Mutating a nanobody against carbonic anhydrase

Target, carbonic anhydrase: MTAPTSPQEAYQLLLQKNEEYVNGSSNSALLTAEKRKDLADNGQHPYAIIVTCADSRVPAEHIFNAGLGELFVIRNAGNVVSDFVLGSVEYGVEHLGCKLVVVLGHTNCGAVGATLAGKPEEGVINSIIREIRTNIGDETGADEAENLNAQVSAQKIAANEIVKEFIEAGKVAVVAAKYNIETGAVTFL

Starting nanobody, numbered sequentially along the chain: EVQLVESGGGLVKPGGSLRLSCAASGFTFRFYTMAWFRQAPGKEREFVSAINWVGSTKYADSVKGRFTISRDNAKNSLYLQMNSLRAEDTAVYYCAASRSGVPYIRESDAYVWGQGTLVTVSS

This is the structural model for those sequences.
């Protein structure tokens, strides 16, 4: 497949690849020993950055029917933005030439659910809970909170000083999306 | 150079209709949230309507049901269809754009502004 050269081409490819996943047309032949050697020798050139949940039901490479080296994937519980996430996005945009950044939330998100439930927590998991709460404000609906958490996280990435320069130059776009764990479909927000 | 250029303003009688256009250049239009703001004489600029990159819309309460925002990504153009116009709709109308990932635009979120087009609703 021809590598995308623009944010528009990257977006269209993600749509196509998710449709393949949903329809059962996935191509596992993209995971060959030949491909591993090629990447070891020549490096990676992923076309998109996927910031998503660490949830075991949300494997970005499967969802977008991606071969080795095609996606730059950053995962944490709740698909929230930290300095490490921002640094990884900066690296993918500036040094790897990624054309699209997608913050991919999902249905049945445990981290969003825990935040809405409001139970006291111990430990540094509270950094995730606080971030989600900040993103969703007073929202109480689970579906709406999942959408808003992803959208606000995308806004934070788009406001990053390095990333926004690439956006303004037309080299990258930042978007939010939601994966439906039952249907497999990704809807852009 | 990044530019937004509004057109379509003019004089119209109460109850009439007018369609505003905004031509965009110098940026990747399809991924940006686009919006209309307006400023009446002696008042602060206020939000009218926004449309994000996937076509989701938001309207100020004062214009709901009368105004329709739309976009044509192939033409890099934003539109505002204004129906059932009232004297209170008299203002300079501004086109604005925000970077991708923003679901709607507050005035402070706008990255670029047009120069405005005057709409006068008068007998």
């Amino acid at each position: 497949m021809t590598a995308p050269t623009s944010p528009q081409e990257a977006y269209q490819l993600l749509l196509q690849k998710n449709e393949e996943y949903v329809n059962g047309s996935s191509n596992s032949a993209l995971l060959t020993a030949e491909k591993r050697k090629d990447l070891a020798d020549n490096g990676q050139h992923p076309y998109a950055i996927i910031v998503t949940c660490a949830d075991s039901r949300v494997p970005a490479e499967h969802i977008f029917n991606a071969g080795l080296g095609e996606l730059f994937v950053i995962r944490n519980a709740g698909n929230v933005v930290s300095d490490f996430v921002l640094g990884s996005v900066e690296y993918g945009v500036e040094h790897l030439g990624c054309k699209l950044v997608v913050v991919l939330g999902h249905t049945n998100c445990g981290a969003v659910g825990a935040t809405l439930a409001g139970k006291p927590e111990e430990g540094v998991i509270n950094s995730i809970i606080r971030e989600i709460r900040t993103n969703i404000g007073d929202e109480t609906g689970a579906d709406e909170a999942e959408n808003l958490n992803a959208q606000v996280s995308a806004q934070k990435i788009a406001a990053n000083e390095i990333v926004k320069e690439f956006i303004e130059a037309g080299k990258v776009a930042v978007v939010a999306a939601k994966y439906n764990i039952e249907t497999g479909a990704v809807t852009f927000l | 150079e990044v530019q937004l250029v509004e057109s379509g303003g003019g004089l119209v009688k109460p109850g009439g209709s007018l369609r505003l256009s905004c031509a965009a250049s110098g940026f990747t239009f399809r991924f940006y949230t686009m919006a209309w703001f307006r400023q009446a004489p002696g008042k602060e600029r206020e939000f009218v309507s926004a449309i994000n990159w996937v076509g989701s819309t938001k309207y100020a309460d004062s214009v709901k049901g009368r105004f329709t925002i739309s976009r044509d990504n192939a033409k890099n153009s934003l539109y505002l269809q204004m129906n059932s116009l009232r004297a209170e709709d008299t203002a300079v109308y501004y086109c604005a754009a925000s970077r991708s990932g923003v679901p709607y635009i507050r005035e402070s979120d706008a990255y670029v502004w047009g120069q405005g087009t005057l709409v006068t609703v008068s007998s």

All structures and binding outcomes here come from computation, not experiment.

1. In the binder's CDR3, P103 grazes target Q151 and Q155, and Y111 rests against target E168. What happens to binding with P103->A + Y111->E? Result: It likely goes up, and this variant becomes the reference. The pose shifts, with A103 brushing target L189 and E111 making no lasting contact. Binder T28 and N52 gain hydrogen bonds to the target backbone at E168 and L189. This step alone cannot credit either mutation.

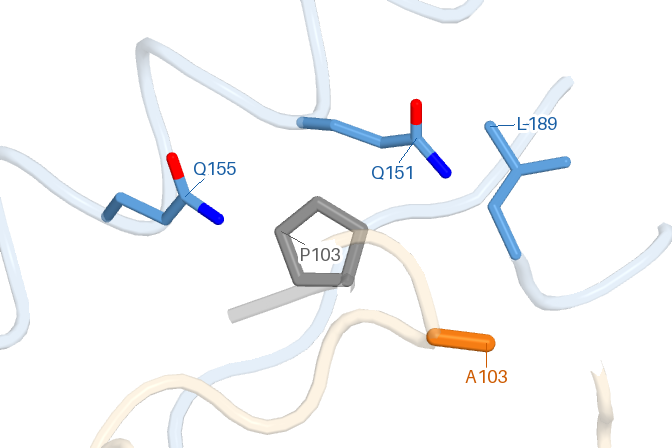
P103->A beside target Q151, Q155 and L189, with the old side chain gray, the new one orange and target residues blue. Throughout, dashed lines are the polar contacts of just the one model drawn; the text follows the consensus of the predictions, so the two can differ.

2. Binder W53, in CDR2, covers target P7, Q8, Y11, L100, A173 and V175. Binder R99, in CDR3, touches target K164 and I167 and forms a salt bridge with E168. Would W53->F + R99->K make a poorer binder? Result: Yes, a poorer one is predicted. K99 keeps the salt bridge but leaves K164, while F53 loses Q8 and Y11. The smaller ring may cover too little, though either mutation could be responsible.

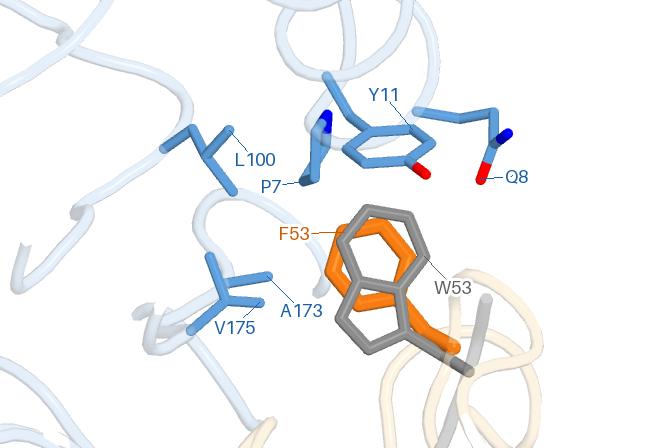
W53->F with target P7, Q8, Y11, L100, A173 and V175.

3. Binder E111 has no stable partner on the target. How is the outcome of E111->Y best described? Result: Predicted binding is about unchanged, so the reference keeps E111. Tyrosine again meets target E168, but the pose shifts and the hydrogen bonds from binder T28 and N52 disappear. Since this variant carries only P103->A, alanine probably accounts for the gain in step 1.

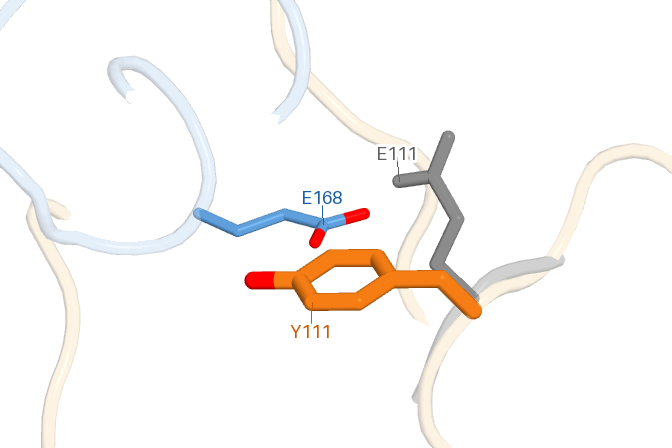
E111->Y near target E168, with the old binder overlaid on the new pose.

4. Binder F29, in CDR1, makes no consistent target contact. In which direction does F29->N push binding? Result: Sharply upward in the prediction, giving a new reference. N29 hydrogen-bonds to the backbone of target I167 and lies against G170, where a helix gives way to a loop. A small amide plausibly suits the exposed backbone there. Binder S56 also gains contacts with target F188 and L189, and binder K58 forms a salt bridge with target E144.

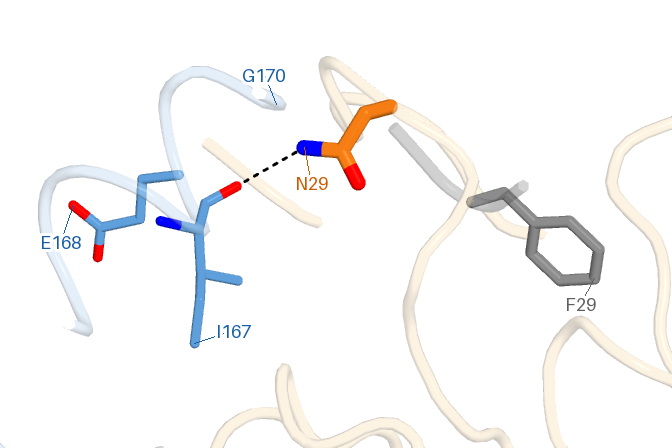
F29->N near target I167, E168 and G170, with the old binder overlaid on the new pose.

5. Binder W53 covers the largely nonpolar patch around target Y11 and V175, while binder R99 pairs with target E168. Is W53->L + R99->E harmful or helpful? Result: Very harmful, by prediction. No reliable pose emerges, so the new contacts are unknown. Leucine offers less surface and glutamate may repel E168, but their effects cannot be separated.

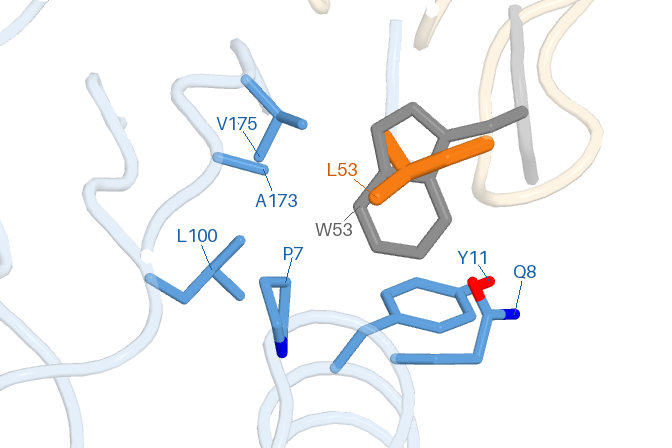
W53->L with target P7, Q8, Y11, L100, A173 and V175.

6. Binder S56, in CDR2, hydrogen-bonds to the backbone of target F188 and touches L189. Binder R106, in CDR3, skims target V152 and Q155. Is S56->H + R106->K predicted to bind better? Result: No, predicted worse. H56 keeps L189 but loses the hydrogen bond, and K106 only brushes Q155. The missing bond may matter, although neither mutation is isolated.

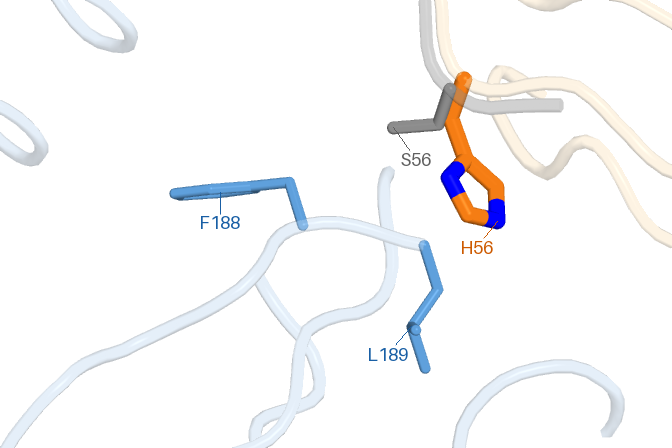
S56->H with target F188 and L189.

7. Binder W53 spans target P7, Q8 and Y11 on a helix and L100, A173 and V175 on strands. What happens to binding with W53->H? Result: It is expected to fall steeply. H53 only just reaches Y11 and V175, and binder S56 loses its contacts. This patch seems to need a large hydrophobic ring, consistent with the phenylalanine and leucine variants.

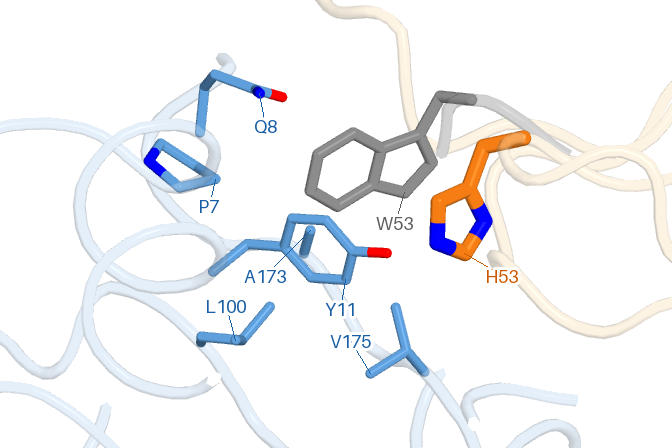
W53->H with target P7, Q8, Y11, L100, A173 and V175.

8. Binder F31, in CDR1, sits against target P7, Q8 and A173. Suppose F31->Y were present: would the binder be poorer? Result: No, it is modelled as about equally good, and F31 stays. Tyrosine keeps the same partners, suggesting that the ring does the work. Binder R30 loses its hydrogen bond to target Q8, while binder S100 gains packing with target Q155.

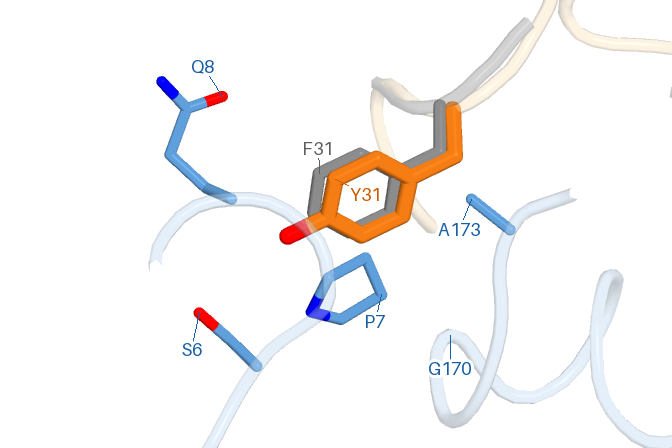
F31->Y with target S6, P7, Q8, G170 and A173.

9. Binder N29 bonds to the backbone of target I167 and touches G170. Binder S100, in CDR3, lightly contacts target Q155, A158 and V174. How would you characterise N29->S + S100->T? Result: Predicted binding is greatly impaired. T100 settles against Q155 and A158, but S29 disengages, and binder T28 loses its bond to target E168. Weaker CDR1 anchoring is a possible cause, though threonine may contribute.

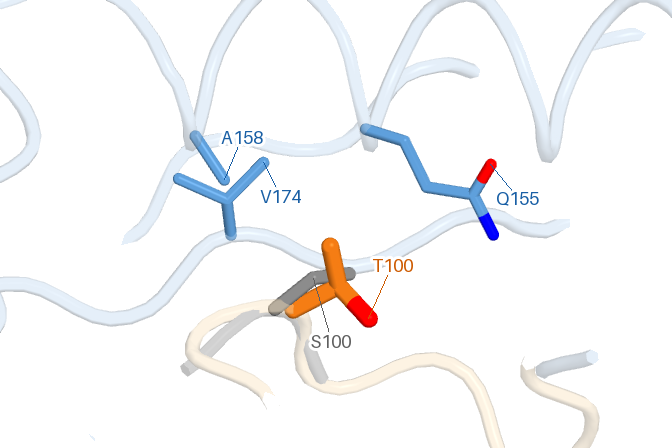
S100->T with target Q155, A158 and V174.

10. Binder E111 still lacks a stable target contact, now in a reference carrying N29. Which way does E111->Y push binding? Result: Upward, as computed, and the variant becomes the reference. Y111 has no lasting contact either, and binder N52 and S56 let go of target L189, so the contacts do not explain the gain. Comparison with step 3 suggests that the effect depends on the rest of the binder.

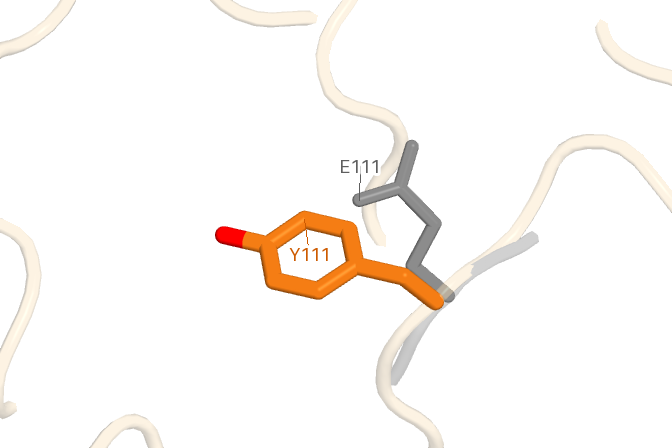
E111->Y, with no target residue near enough to draw.

11. Binder N29 holds the backbone of target I167 and adjoins G170. Is N29->S alone harmful or helpful? Result: Very harmful, the prediction says. S29 loses both contacts, and the links from binder T28, S56 and K58 to target E168, F188 and E144 go too. Serine is probably too short to replace the amide, which could suffice to explain step 9.

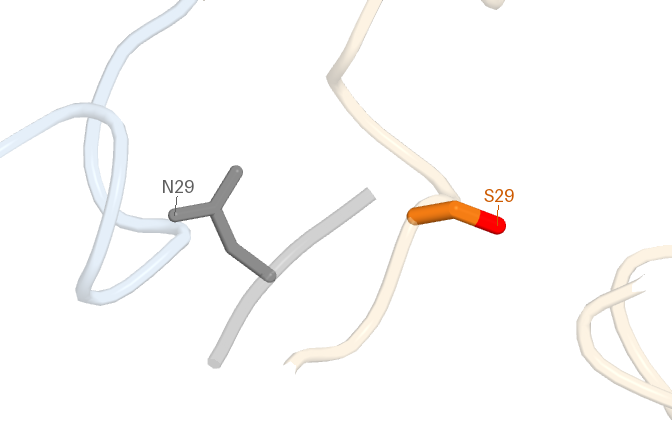
N29->S, with the old binder overlaid on the new pose and no target residue near enough to draw.

12. Binder R106 leans on V152 in a target helix. Is R106->Y predicted to give the better binder? Result: No, predicted far worse. Y106 keeps V152 and adds a hydrogen bond to the backbone of target N135, while binder S100 trades its hydrogen bond with target Q155 for packing. These mixed changes do not readily explain so large a drop.

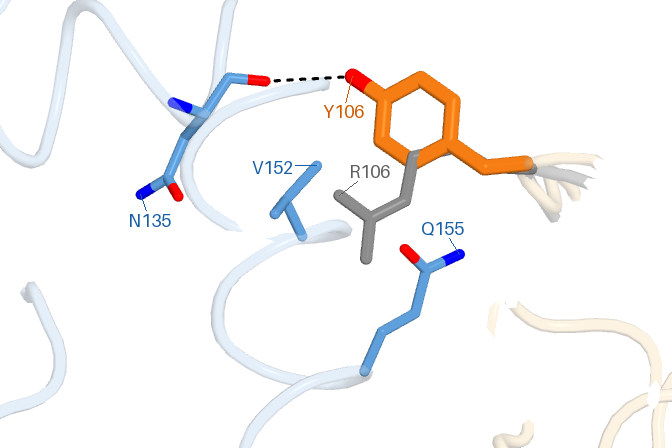
R106->Y with target N135, V152 and Q155.

13. Binder Y104, in CDR3, lies against target L148, and its backbone hydrogen-bonds to target Q155. What happens to binding with Y104->L? Result: It is predicted to drop sharply. L104 finds no stable partner, and binder S100, A103 and R106 lose their links to target Q155, L189 and V152. The tyrosine may brace this whole stretch of CDR3.

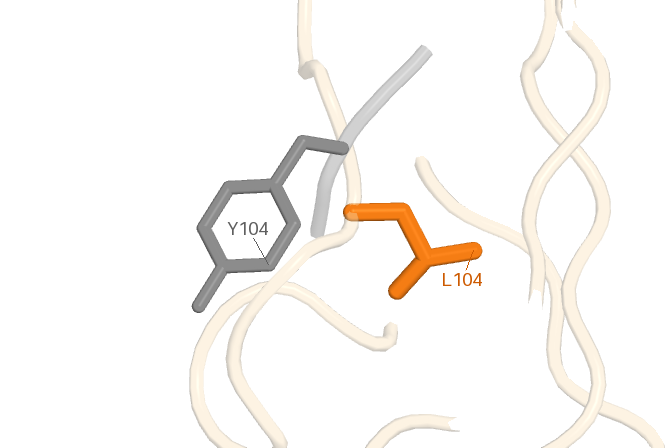
Y104->L, with the old binder overlaid on the new pose and no target residue near enough to draw.

14. Binder V54, in CDR2, touches target Y11. Would V54->A make a poorer binder? Result: Yes, according to the prediction. Alanine seems too small to reach Y11, and neighbouring binder W53 loses target P7. In CDR1, N29 gives up target I167 and G170, whose backbones bond to binder T28 instead.

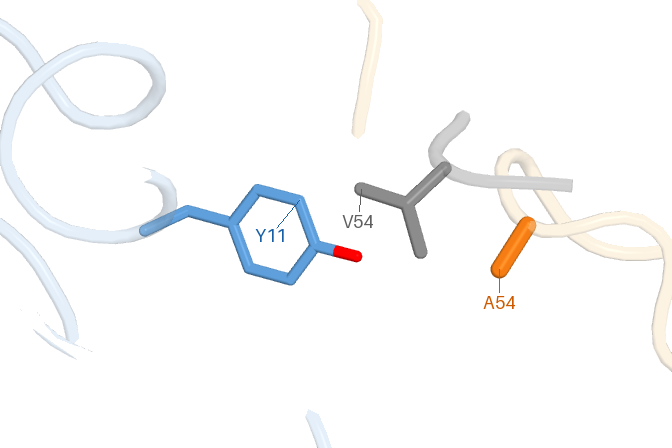
V54->A with target Y11.

15. Binder S56 hydrogen-bonds to the backbone of target F188. How is the outcome of S56->W best described? Result: Modelled binding is severely impaired. The nanobody adopts a different pose, with W56 on target P7, Y11, A173 and V175, the patch that binder W53 covers in the reference. A small polar side chain probably fits better beside F188, in keeping with step 6.

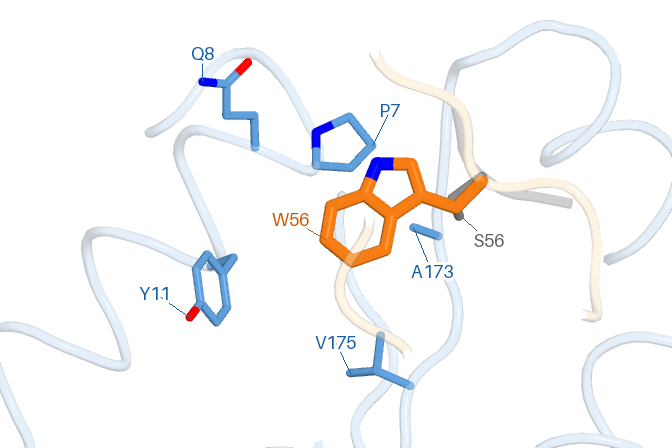
S56->W near target P7, Q8, Y11, A173 and V175, with the old binder overlaid on the new pose.

16. Binder G101, in CDR3, makes a backbone-to-backbone hydrogen bond with V174 on a target strand. In which direction does G101->Y push binding? Result: Far downward, as computed. Y101 contacts target I167, A173, V174 and V175, but the backbone bond is gone, as are the hydrogen bonds from binder T28 and N29. Glycine presumably allows a close approach that a bulky ring prevents.

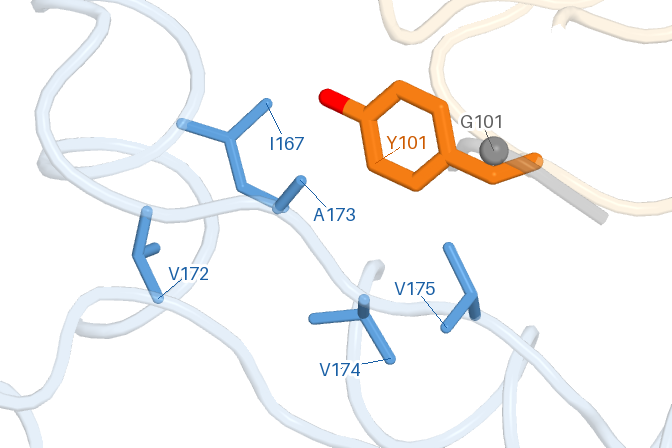
G101->Y with target I167, V172, A173, V174 and V175.

17. Binder D109, in CDR3, rests against target Q155. Is D109->Q harmful or helpful? Result: Harmful, by prediction. Q109 still touches Q155, but binder S100 now packs against that residue instead of hydrogen-bonding to it. The shorter, charged aspartate may help organise this polar cluster.

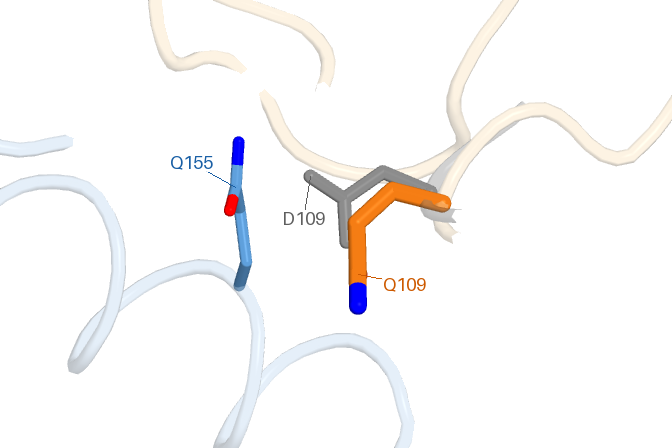
D109->Q with target Q155.

18. Binder R99 pairs with target E168 but lies near the like charge of target K164, and binder S100 hydrogen-bonds to target Q155. Is R99->I + S100->V predicted to bind better? Result: No, predicted worse. I99 touches target K164 and I167, and V100 meets target A154, Q155, A158 and V174. The added packing apparently fails to repay the lost salt bridge and hydrogen bond, and binder N29 also detaches. Neither mutation can be singled out.

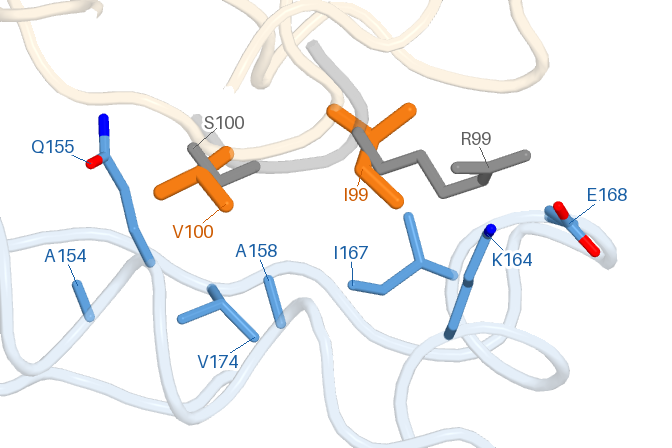
R99->I + S100->V with target A154, Q155, A158, K164, I167, E168 and V174.

The best design is the reference from step 10, predicted to bind far better than the start. It carries F29->N + P103->A, with position 111 back at its original tyrosine.

Final nanobody: EVQLVESGGGLVKPGGSLRLSCAASGFTNRFYTMAWFRQAPGKEREFVSAINWVGSTKYADSVKGRFTISRDNAKNSLYLQMNSLRAEDTAVYYCAASRSGVAYIRESDAYVWGQGTLVTVSS

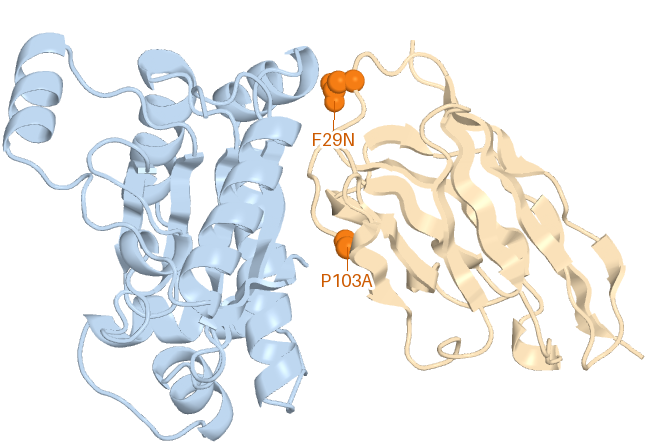
The final complex, with the target pale blue, the binder pale orange and side chains that differ from the start as orange spheres.

Against this target, the predictions favor hydrophobic cover surrounded by hydrogen bonds, many to the target's backbone. The patch around target P7, Y11, A173 and V175 is best served by binder W53, supported by V54 and either phenylalanine or tyrosine at 31. Small polar side chains suit the edges: binder N29 and T28 at target I167 and E168, and binder S56 at target F188. Binder K58 and R99 supply positive charges for target E144 and E168.

In CDR3, the predictions favor compact G101 and A103 for backbone pairing with target V174 and L189. Along the adjacent target helix, they prefer binder Y104 on target L148, binder R106 on target V152, and polar binder S100 and D109 around target Q155. They disfavor shrinking binder N29, W53, V54 or Y104, placing bulky rings at 56, 101 or 106, and trading polar bonds for extra packing.